Shaping a nanobody against a four helix bundle protein

The nanobody covers a largely helical surface of a four helix bundle protein from the Bacteroidota/Chlorobiota group, where alanines and isoleucines lie among tyrosines and glutamates.

Target: MFDDEDNDFDFNEEDFDPSEFQREQERIHNLPVYKKAMEIAAITQAICESIDPKKDDLDIRSMMLQNAYVIGSKISGAEGGDLFTLRMENAVIIKIHARELLAQTSLCQAEGLSNNHYLQILRDEIEQFKLLFIEWVKSFDKTNDIKDDWGLFYD

Starting nanobody: EVQLVESGGGLVQPGRSLTLSCAASGFTSDVYYLGWYRQAPGKQRELVAAIVGKHIIYADSVKGRFTISRDNAKNSIYLQMNSLRPEDTALYYCAATEYSFGKRKRYWGQGTQVTVSS

Predicted structure:
């Protein structure tokens, strides 16, 4: 009966503060890992748009763009809360998609879809992203957490 | 609101040169890029050149003939088109792509016509 009021911590319109939302968006936008992710998305977009669509039978462009955009959205997801396990779940997704994007540069090269110089620019940017990602993950507060009931990230 | 102001199109003879200009304003994100695109009649719009941060990307069909450059103070880009060919005839668009939280939004200018008449 009382779980409605006792357990309802979600989004009361009266608690929404537009200036706090704006400050939080600015904080996330200024994270080095976020800016690099957006730069990777921009480079990926330009490379994909330089590819002749008639040569891309496997639609590698769509896969590359999808990976690039997920990276940015999951950084925002990890910043939307401060529980360690939930932030790490987003970080794992980011890592997987960044590695897939890197592999797709090799696929693009093997299929002759793009200039290898441009693909190397993207590979180098992904490497820089990895360095920033490592520092970003180190910043997660391990003491603010709940146990994952699937058994991840403990011991 | 993002605004794109283009100029420089016209009629030119093959082998001649032309410079396109584009000024852009109104971005709400720090991560965006500007580029030139073109669309010939009956064809899909295609990338010509883009500046993405410190990196420049050209379509293969224009590399070595076209040069994109930027005036950082004016947030403007230019397309120097040398050795123009009839197949460069197209409506040329300045476009801006803005990124926020893994999402993108594309804005287009009205376009400027380039006609290369043999």
């Amino acid at each position: 009966m009382f779980d409605d009021e006792d357990n309802d911590f979600d989004f009361n319109e009266e608690d929404f503060d537009p200036s706090e939302f704006q400050r939080e968006q600015e904080r996330i936008h200024n994270l080095p890992v976020y800016k690099k992710a957006m730069e990777i998305a921009a480079i990926t977009q330009a490379i994909c748009e330089s590819i002749d669509p008639k040569k891309d039978d496997l639609d590698i462009r769509s896969m590359m763009l999808q990976n690039a955009y997920v990276i940015g959205s999951k950084i925002s997801g990890a910043e939307g809360g401060d529980l360690f396990t939930l932030r790490m779940e987003n970080a794992v997704i980011i890592k997987i998609h960044a590695r897939e994007l890197l592999a797709q540069t090799s696929l693009c090269q093997a299929e002759g879809l793009s200039n290898n110089h441009y693909l190397q620019i993207l590979r180098d940017e992904i490497e820089q992203f990895k360095l920033l990602f490592i520092e970003w993950v180190k910043s997660f507060d391990k003491t603010n957490d709940i146990k994952d009931d699937w058994g991840l990230f403990y011991d | 609101e993002v605004q794109l102001v283009e100029s420089g199109g016209g009629l030119v003879q093959p082998g001649r040169s032309l410079t396109l200009s584009c000024a852009a304003s109104g971005f709400t994100s720090d991560v965006y890029y500007l580029g030139w695109y073109r669309q010939a009649p009956g064809k899909q719009r295609e990338l010509v050149a883009a500046i993405v941060g410190k990196h420049i990307i050209y379509a293969d069909s224009v590399k070595g003939r076209f040069t994109i450059s930027r005036d950082n103070a004016k947030n403007s880009i230019y397309l120097q088109m040398n050795s123009l060919r009839p197949e460069d005839t197209a409506l040329y668009y300045c476009a801006a792509t803005e990124y926020s939280f893994g999402k993108r939004k594309r804005y287009w200018g009205q376009g400027t016509q380039v006609t290369v008449s043999s």

Both chains are numbered sequentially, without an antibody numbering scheme. All structures and mutation effects are computed predictions, not measurements. Each round mutates the baseline, the best nanobody so far, and the contact partners named belong to the target.

1. Tyr99Arg + Phe101Met replaces two CDR3 rings. Tyr99 lies against target Met38, Ala41, Ala42 and Tyr69, while Phe101's partners include His29, Tyr34 and Ser76. The result is a predicted loss. Arg99 forms a salt bridge with Glu39, Met101 only grazes His29, and the nanobody shifts. The charge pair apparently cannot replace the lost packing.

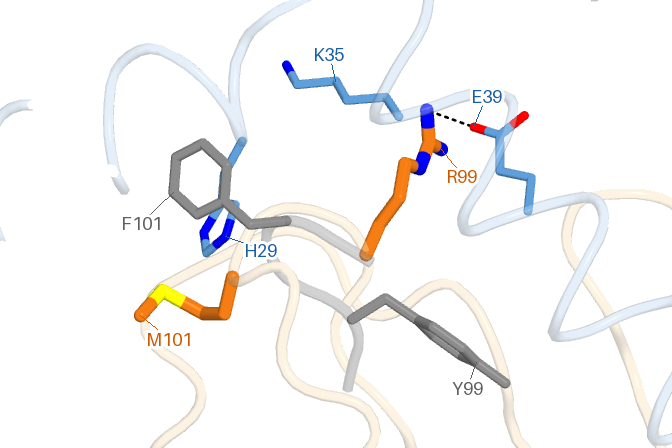
Tyr99Arg + Phe101Met, with the old binder laid onto the new pose, old side chains gray, new ones orange, and target His29, Lys35 and Glu39 blue. Only one of the repeated predictions is pictured each time, with dashes for its possible hydrogen bonds; the description keeps to bonds found in a majority of the models.

2. Ser29Val + Tyr99Phe + Ser100Pro alters a CDR1 serine lacking stable contacts, the ring on target Ala41 and Ala42, and a serine hydrogen-bonded to His29. It comes out ahead in the prediction and becomes the baseline. Phe99 trades Met38 for Gln45, Pro100 brushes Tyr34, and Val29 stays unengaged. A less polar ring or stiffer loop may help.

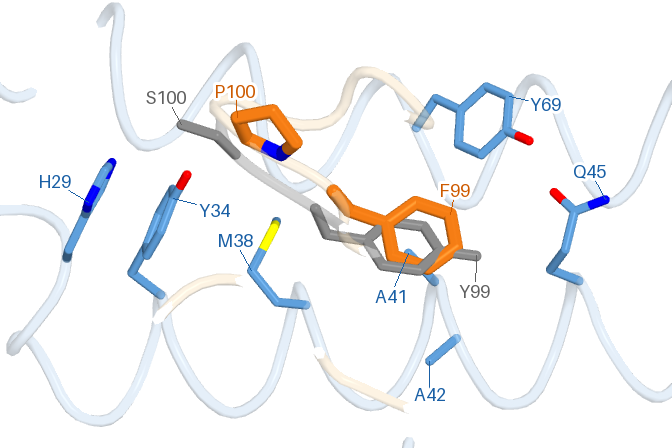
Tyr99Phe + Ser100Pro beside target His29, Tyr34, Ala41 and Gln45.

3. Asp30Tyr + Phe99Tyr changes an unengaged CDR1 residue and the ring touching target Ala41, Ala42, Gln45 and Tyr69. A large predicted loss follows. Tyr99 regains Met38 and hydrogen-bonds to Gln45, while Tyr30 finds no lasting partner. These contacts do not explain the drop.

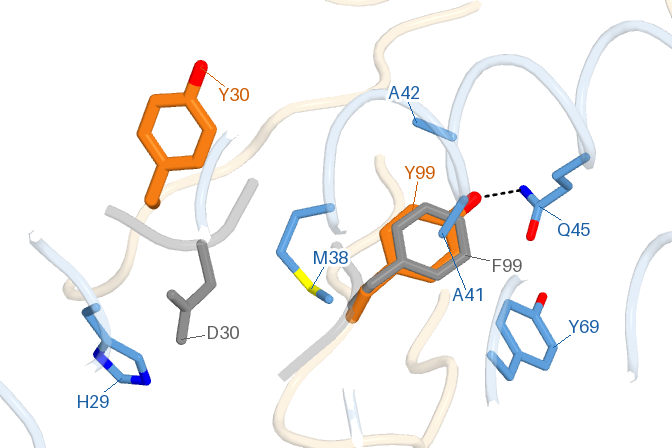
Asp30Tyr + Phe99Tyr with target Met38, Gln45 and Tyr69.

4. Phe99Tyr + Pro100Asp alters the same ring and the proline brushing target Tyr34. The prediction is about level, and the baseline stays. Asp100 hydrogen-bonds to His29 and Tyr34, and Tyr99 adds Met38. The new bonds may offset a cost of the hydroxyl.

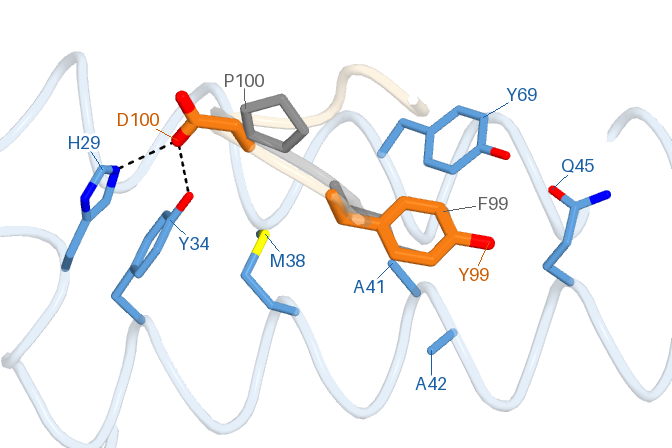
Phe99Tyr + Pro100Asp near target His29, Tyr34 and Met38.

5. Ile56Trp + Arg106Tyr replaces a CDR2 residue grazing target Tyr118 and the CDR3 arginine salt-bridged to Glu49. The variant falls far behind in the prediction and cannot be placed reliably. Losing the charge pair is a plausible cause, though tryptophan's bulk may contribute.

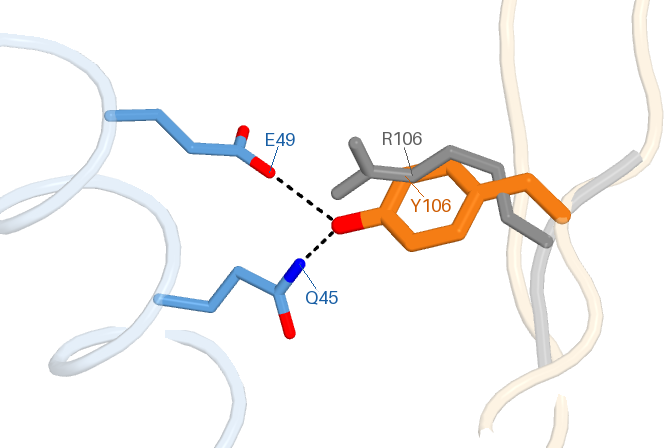
Arg106Tyr with target Gln45 and Glu49.

6. Tyr58Trp + Phe99Ser changes a CDR2 residue with a backbone hydrogen bond to target Tyr118 and the ring covering Ala41 and Ala42. The predicted loss is large, and the binding geometry is uncertain. Serine is probably too small and polar to cover the alanines, but its effect is not isolated.

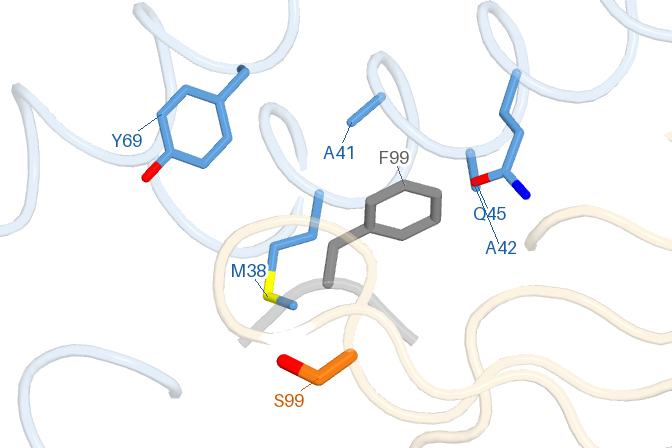
Phe99Ser with target Ala41, Ala42 and Tyr69.

7. Tyr32Lys + Arg106Trp replaces a CDR1 tyrosine without a stable partner and the arginine paired with target Glu49. It comes out far behind in the prediction. Lys32 skims Ala42, and Trp106 rests on Gln45. That packing seems a poor substitute for the salt bridge.

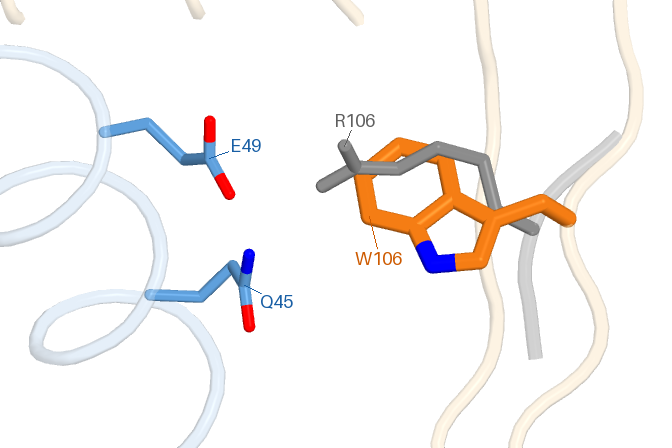
Arg106Trp beside target Gln45 and Glu49.

8. Ala59Tyr + Phe99Val + Arg106Gln alters an unengaged CDR2 alanine, the ring on the target's alanines, and the arginine bridging to Glu49. Together they give a large predicted loss. Tyr59 reaches Ser50, but Val99 gives up Gln45 and Gln106 hardly meets Glu49. Reduced coverage and the missing charge may both count.

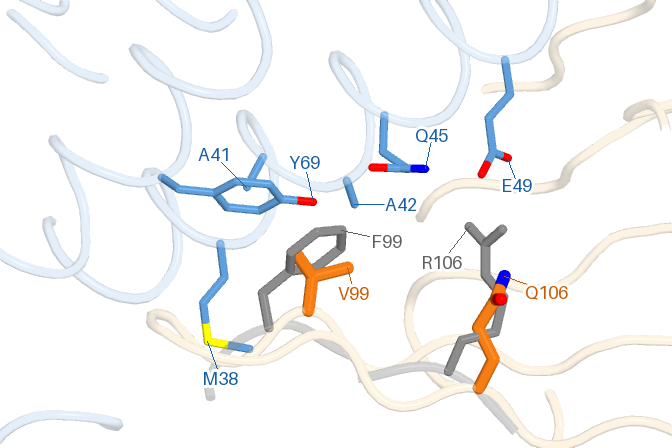
Phe99Val + Arg106Gln near target Ala42, Gln45 and Glu49.

9. Tyr33Phe + His55Met + Ile56Tyr spans CDR1 and CDR2. Tyr33 touches target Ala42 and Gln45, His55 touches Ile121 and hydrogen-bonds to Glu125, and Ile56 grazes Tyr118. The prediction is essentially unchanged, so the baseline holds. Phe33 meets Gln45 and Ala46, Met55 meets Ile43, Tyr118 and Ile121, and Tyr56 remains peripheral. Added packing may balance the lost bond.

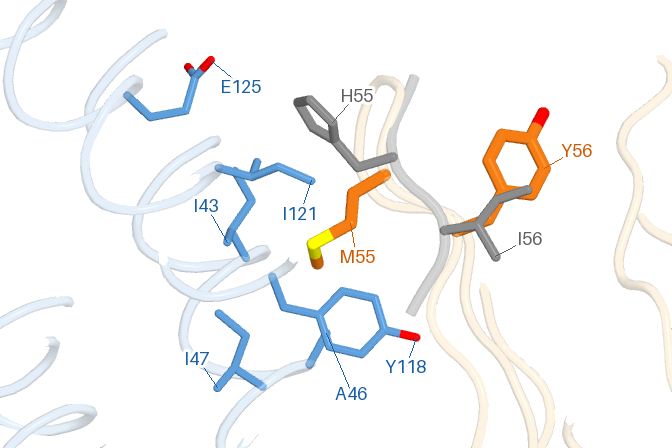
His55Met + Ile56Tyr with target Ile43, Tyr118, Ile121 and Glu125.

10. Pro100Asp + Phe101Ser replaces the proline near target Tyr34 and the ring against Gln25, His29 and Ser76. A predicted gain makes this the baseline. Asp100 hydrogen-bonds to His29 and Tyr34, while Ser101 keeps the backbone bond to Tyr34 and adds a hydrogen bond to Ser76. Binder Tyr32 and Phe99 also gain packing. This edge of the site seems to suit small polar side chains.

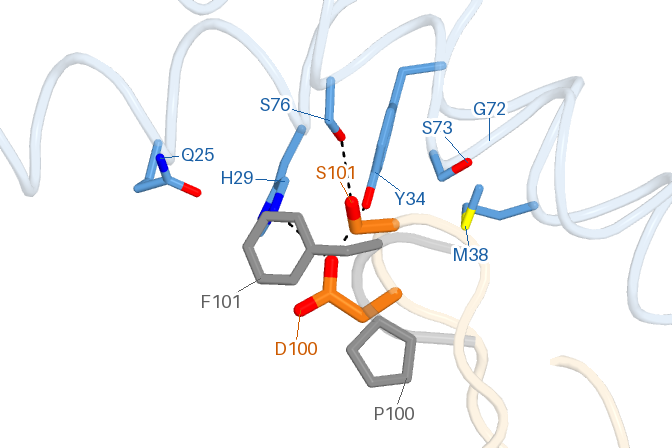
Pro100Asp + Phe101Ser beside target His29, Tyr34 and Ser76.

11. Val52Lys + Phe99Met changes the CDR2 valine on target Ala42 and Ile43 and the ring spanning Met38, Ala41, Ala42, Gln45 and Tyr69. The prediction puts it far behind, with no dependable placement. Burying lysine's charge could be costly, as could losing the flat ring.

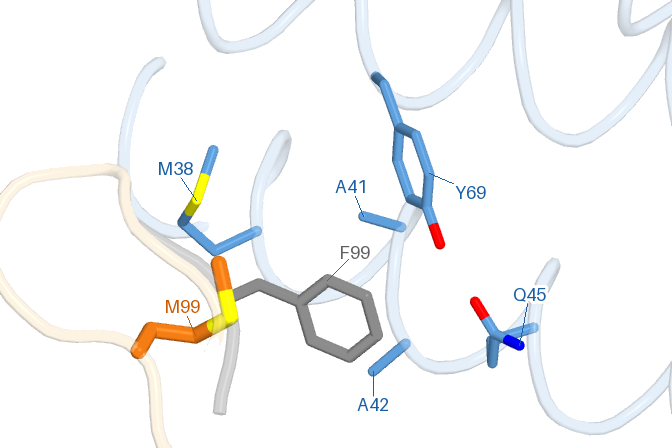
Phe99Met, laid onto the earlier design's pose, with target Met38, Ala42 and Tyr69.

12. Tyr33Asp + Phe99Asn replaces that same ring and a tyrosine that now covers target Ala42, Gln45 and Ala46 and hydrogen-bonds to Glu49. A large predicted loss results. Asp33 merely brushes Ala42, and Asn99 scarcely reaches Met38. Short polar groups probably leave the nonpolar center poorly covered.

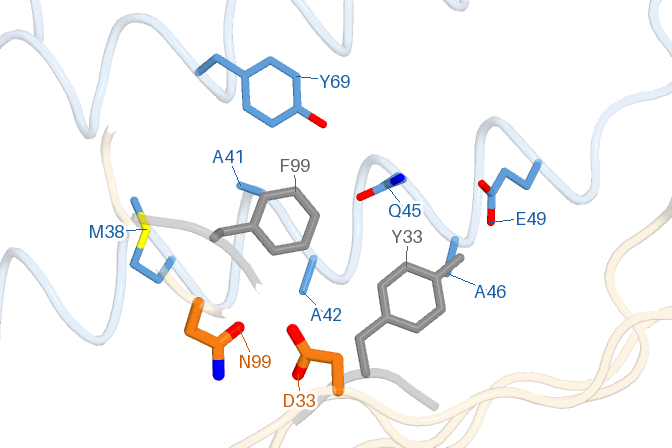
Tyr33Asp + Phe99Asn near target Met38, Ala42 and Ala46.

13. Tyr33Leu + Ile57Phe changes the same tyrosine and a CDR2 isoleucine touching target Ala46 and Tyr118. The pair comes out ahead in the prediction and is carried forward. Leu33 keeps the packing without the Glu49 bond, while Phe57 adds Ile43, Ile47 and Ile121. Fuller burial of these isoleucines is a likely reason, though neither mutation is tested alone.

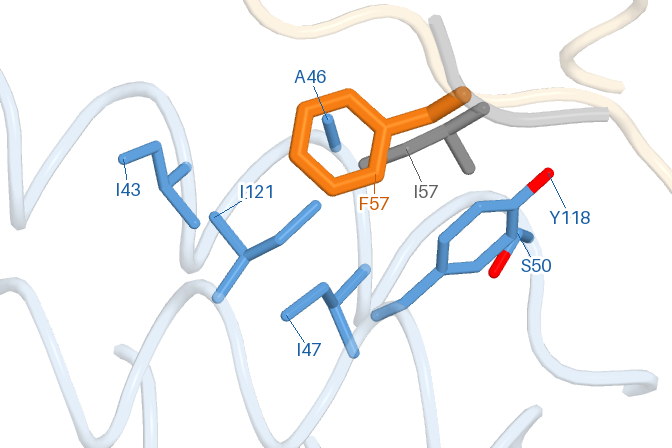
Ile57Phe among target Ile43, Ile47, Tyr118 and Ile121.

14. Val52Trp + Phe57Leu enlarges the residue on target Ala42 and Ile43 and shrinks the one among the isoleucines. The outcome is a predicted loss. Trp52 adds Ala46, and Leu57 gains Ser50 but loses Ile43 and Ile121, suggesting that leucine fills this patch less well than phenylalanine.

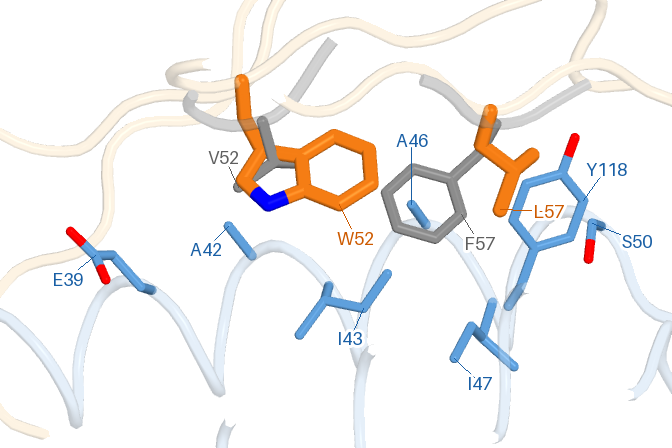
Val52Trp + Phe57Leu with target Ile43, Ala46 and Ser50.

15. Leu33Phe + Phe99Trp + Arg106Tyr alters two residues sharing target Ala42 and Gln45, and the arginine paired with Glu49. It comes out behind in the prediction. Phe33 keeps leucine's partners, Trp99 reaches Leu65 and hydrogen-bonds to Gln45, and Tyr106 hydrogen-bonds to Glu49. Binder Phe57 loses Ile47 and Ile121, so disturbed packing may compound the missing salt bridge.

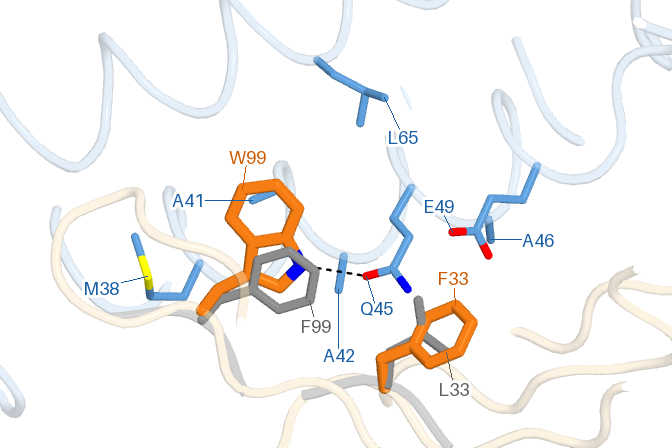
Leu33Phe + Phe99Trp beside target Ala42, Gln45 and Leu65.

16. Phe99Tyr + Arg104Phe changes the central ring and a CDR3 arginine lightly touching target Gln45, Glu49 and Tyr69. The prediction shows a loss. Phe104 settles on Ala41 and Tyr69, while Tyr99 loses Gln45 and Tyr69. The two rings may compete for one surface.

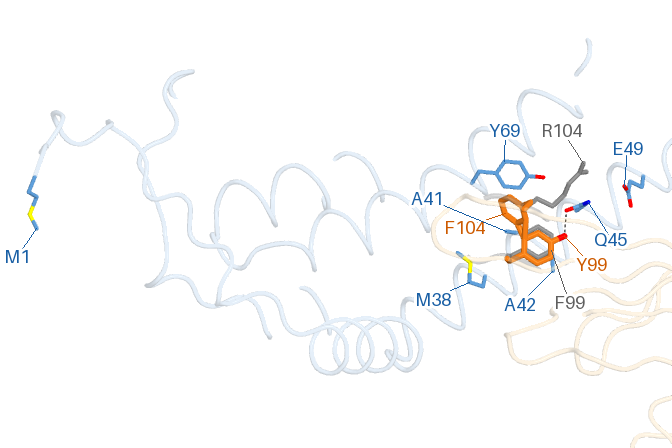
Phe99Tyr + Arg104Phe near target Ala41, Gln45 and Tyr69.

The best design is that of round 13, far ahead of the start in the prediction and with a confidently modelled interface. It carries Ser29Val + Tyr33Leu + Ile57Phe + Tyr99Phe + Ser100Asp + Phe101Ser.

Final nanobody: EVQLVESGGGLVQPGRSLTLSCAASGFTVDVYLLGWYRQAPGKQRELVAAIVGKHIFYADSVKGRFTISRDNAKNSIYLQMNSLRPEDTALYYCAATEFDSGKRKRYWGQGTQVTVSS

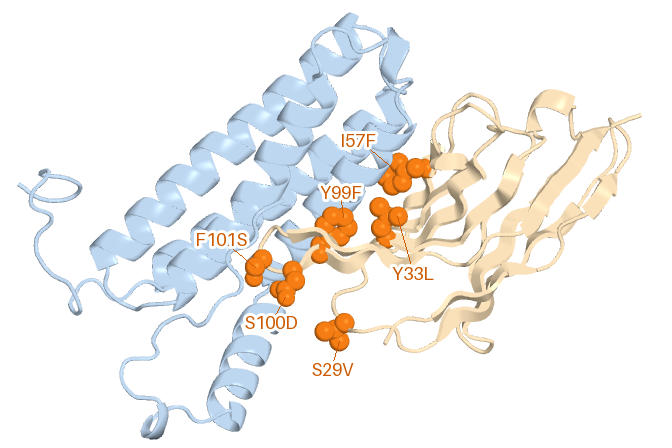
The final complex, with the target pale blue, the binder pale orange, and side chains that differ from the start as orange spheres.

The predictions favor a nonpolar center with polar edges. Binder Phe99, Leu33 and Val52 cover the helix face around target Ala42, and binder Phe57 reaches Ile43, Ile47, Tyr118 and Ile121. At one edge, small polar residues at binder positions 100 and 101 hydrogen-bond to target His29, Tyr34 and Ser76. At another, binder Arg106 pairs with target Glu49, supported by framework Tyr37 and Leu47. Because the mutations come in groups, single-position preferences remain inferences. The predictions disfavor designs that replace Arg106, put a charge at 33 or 52, shrink Phe57, or exchange Phe99 for a nonaromatic residue or the bulkier tryptophan.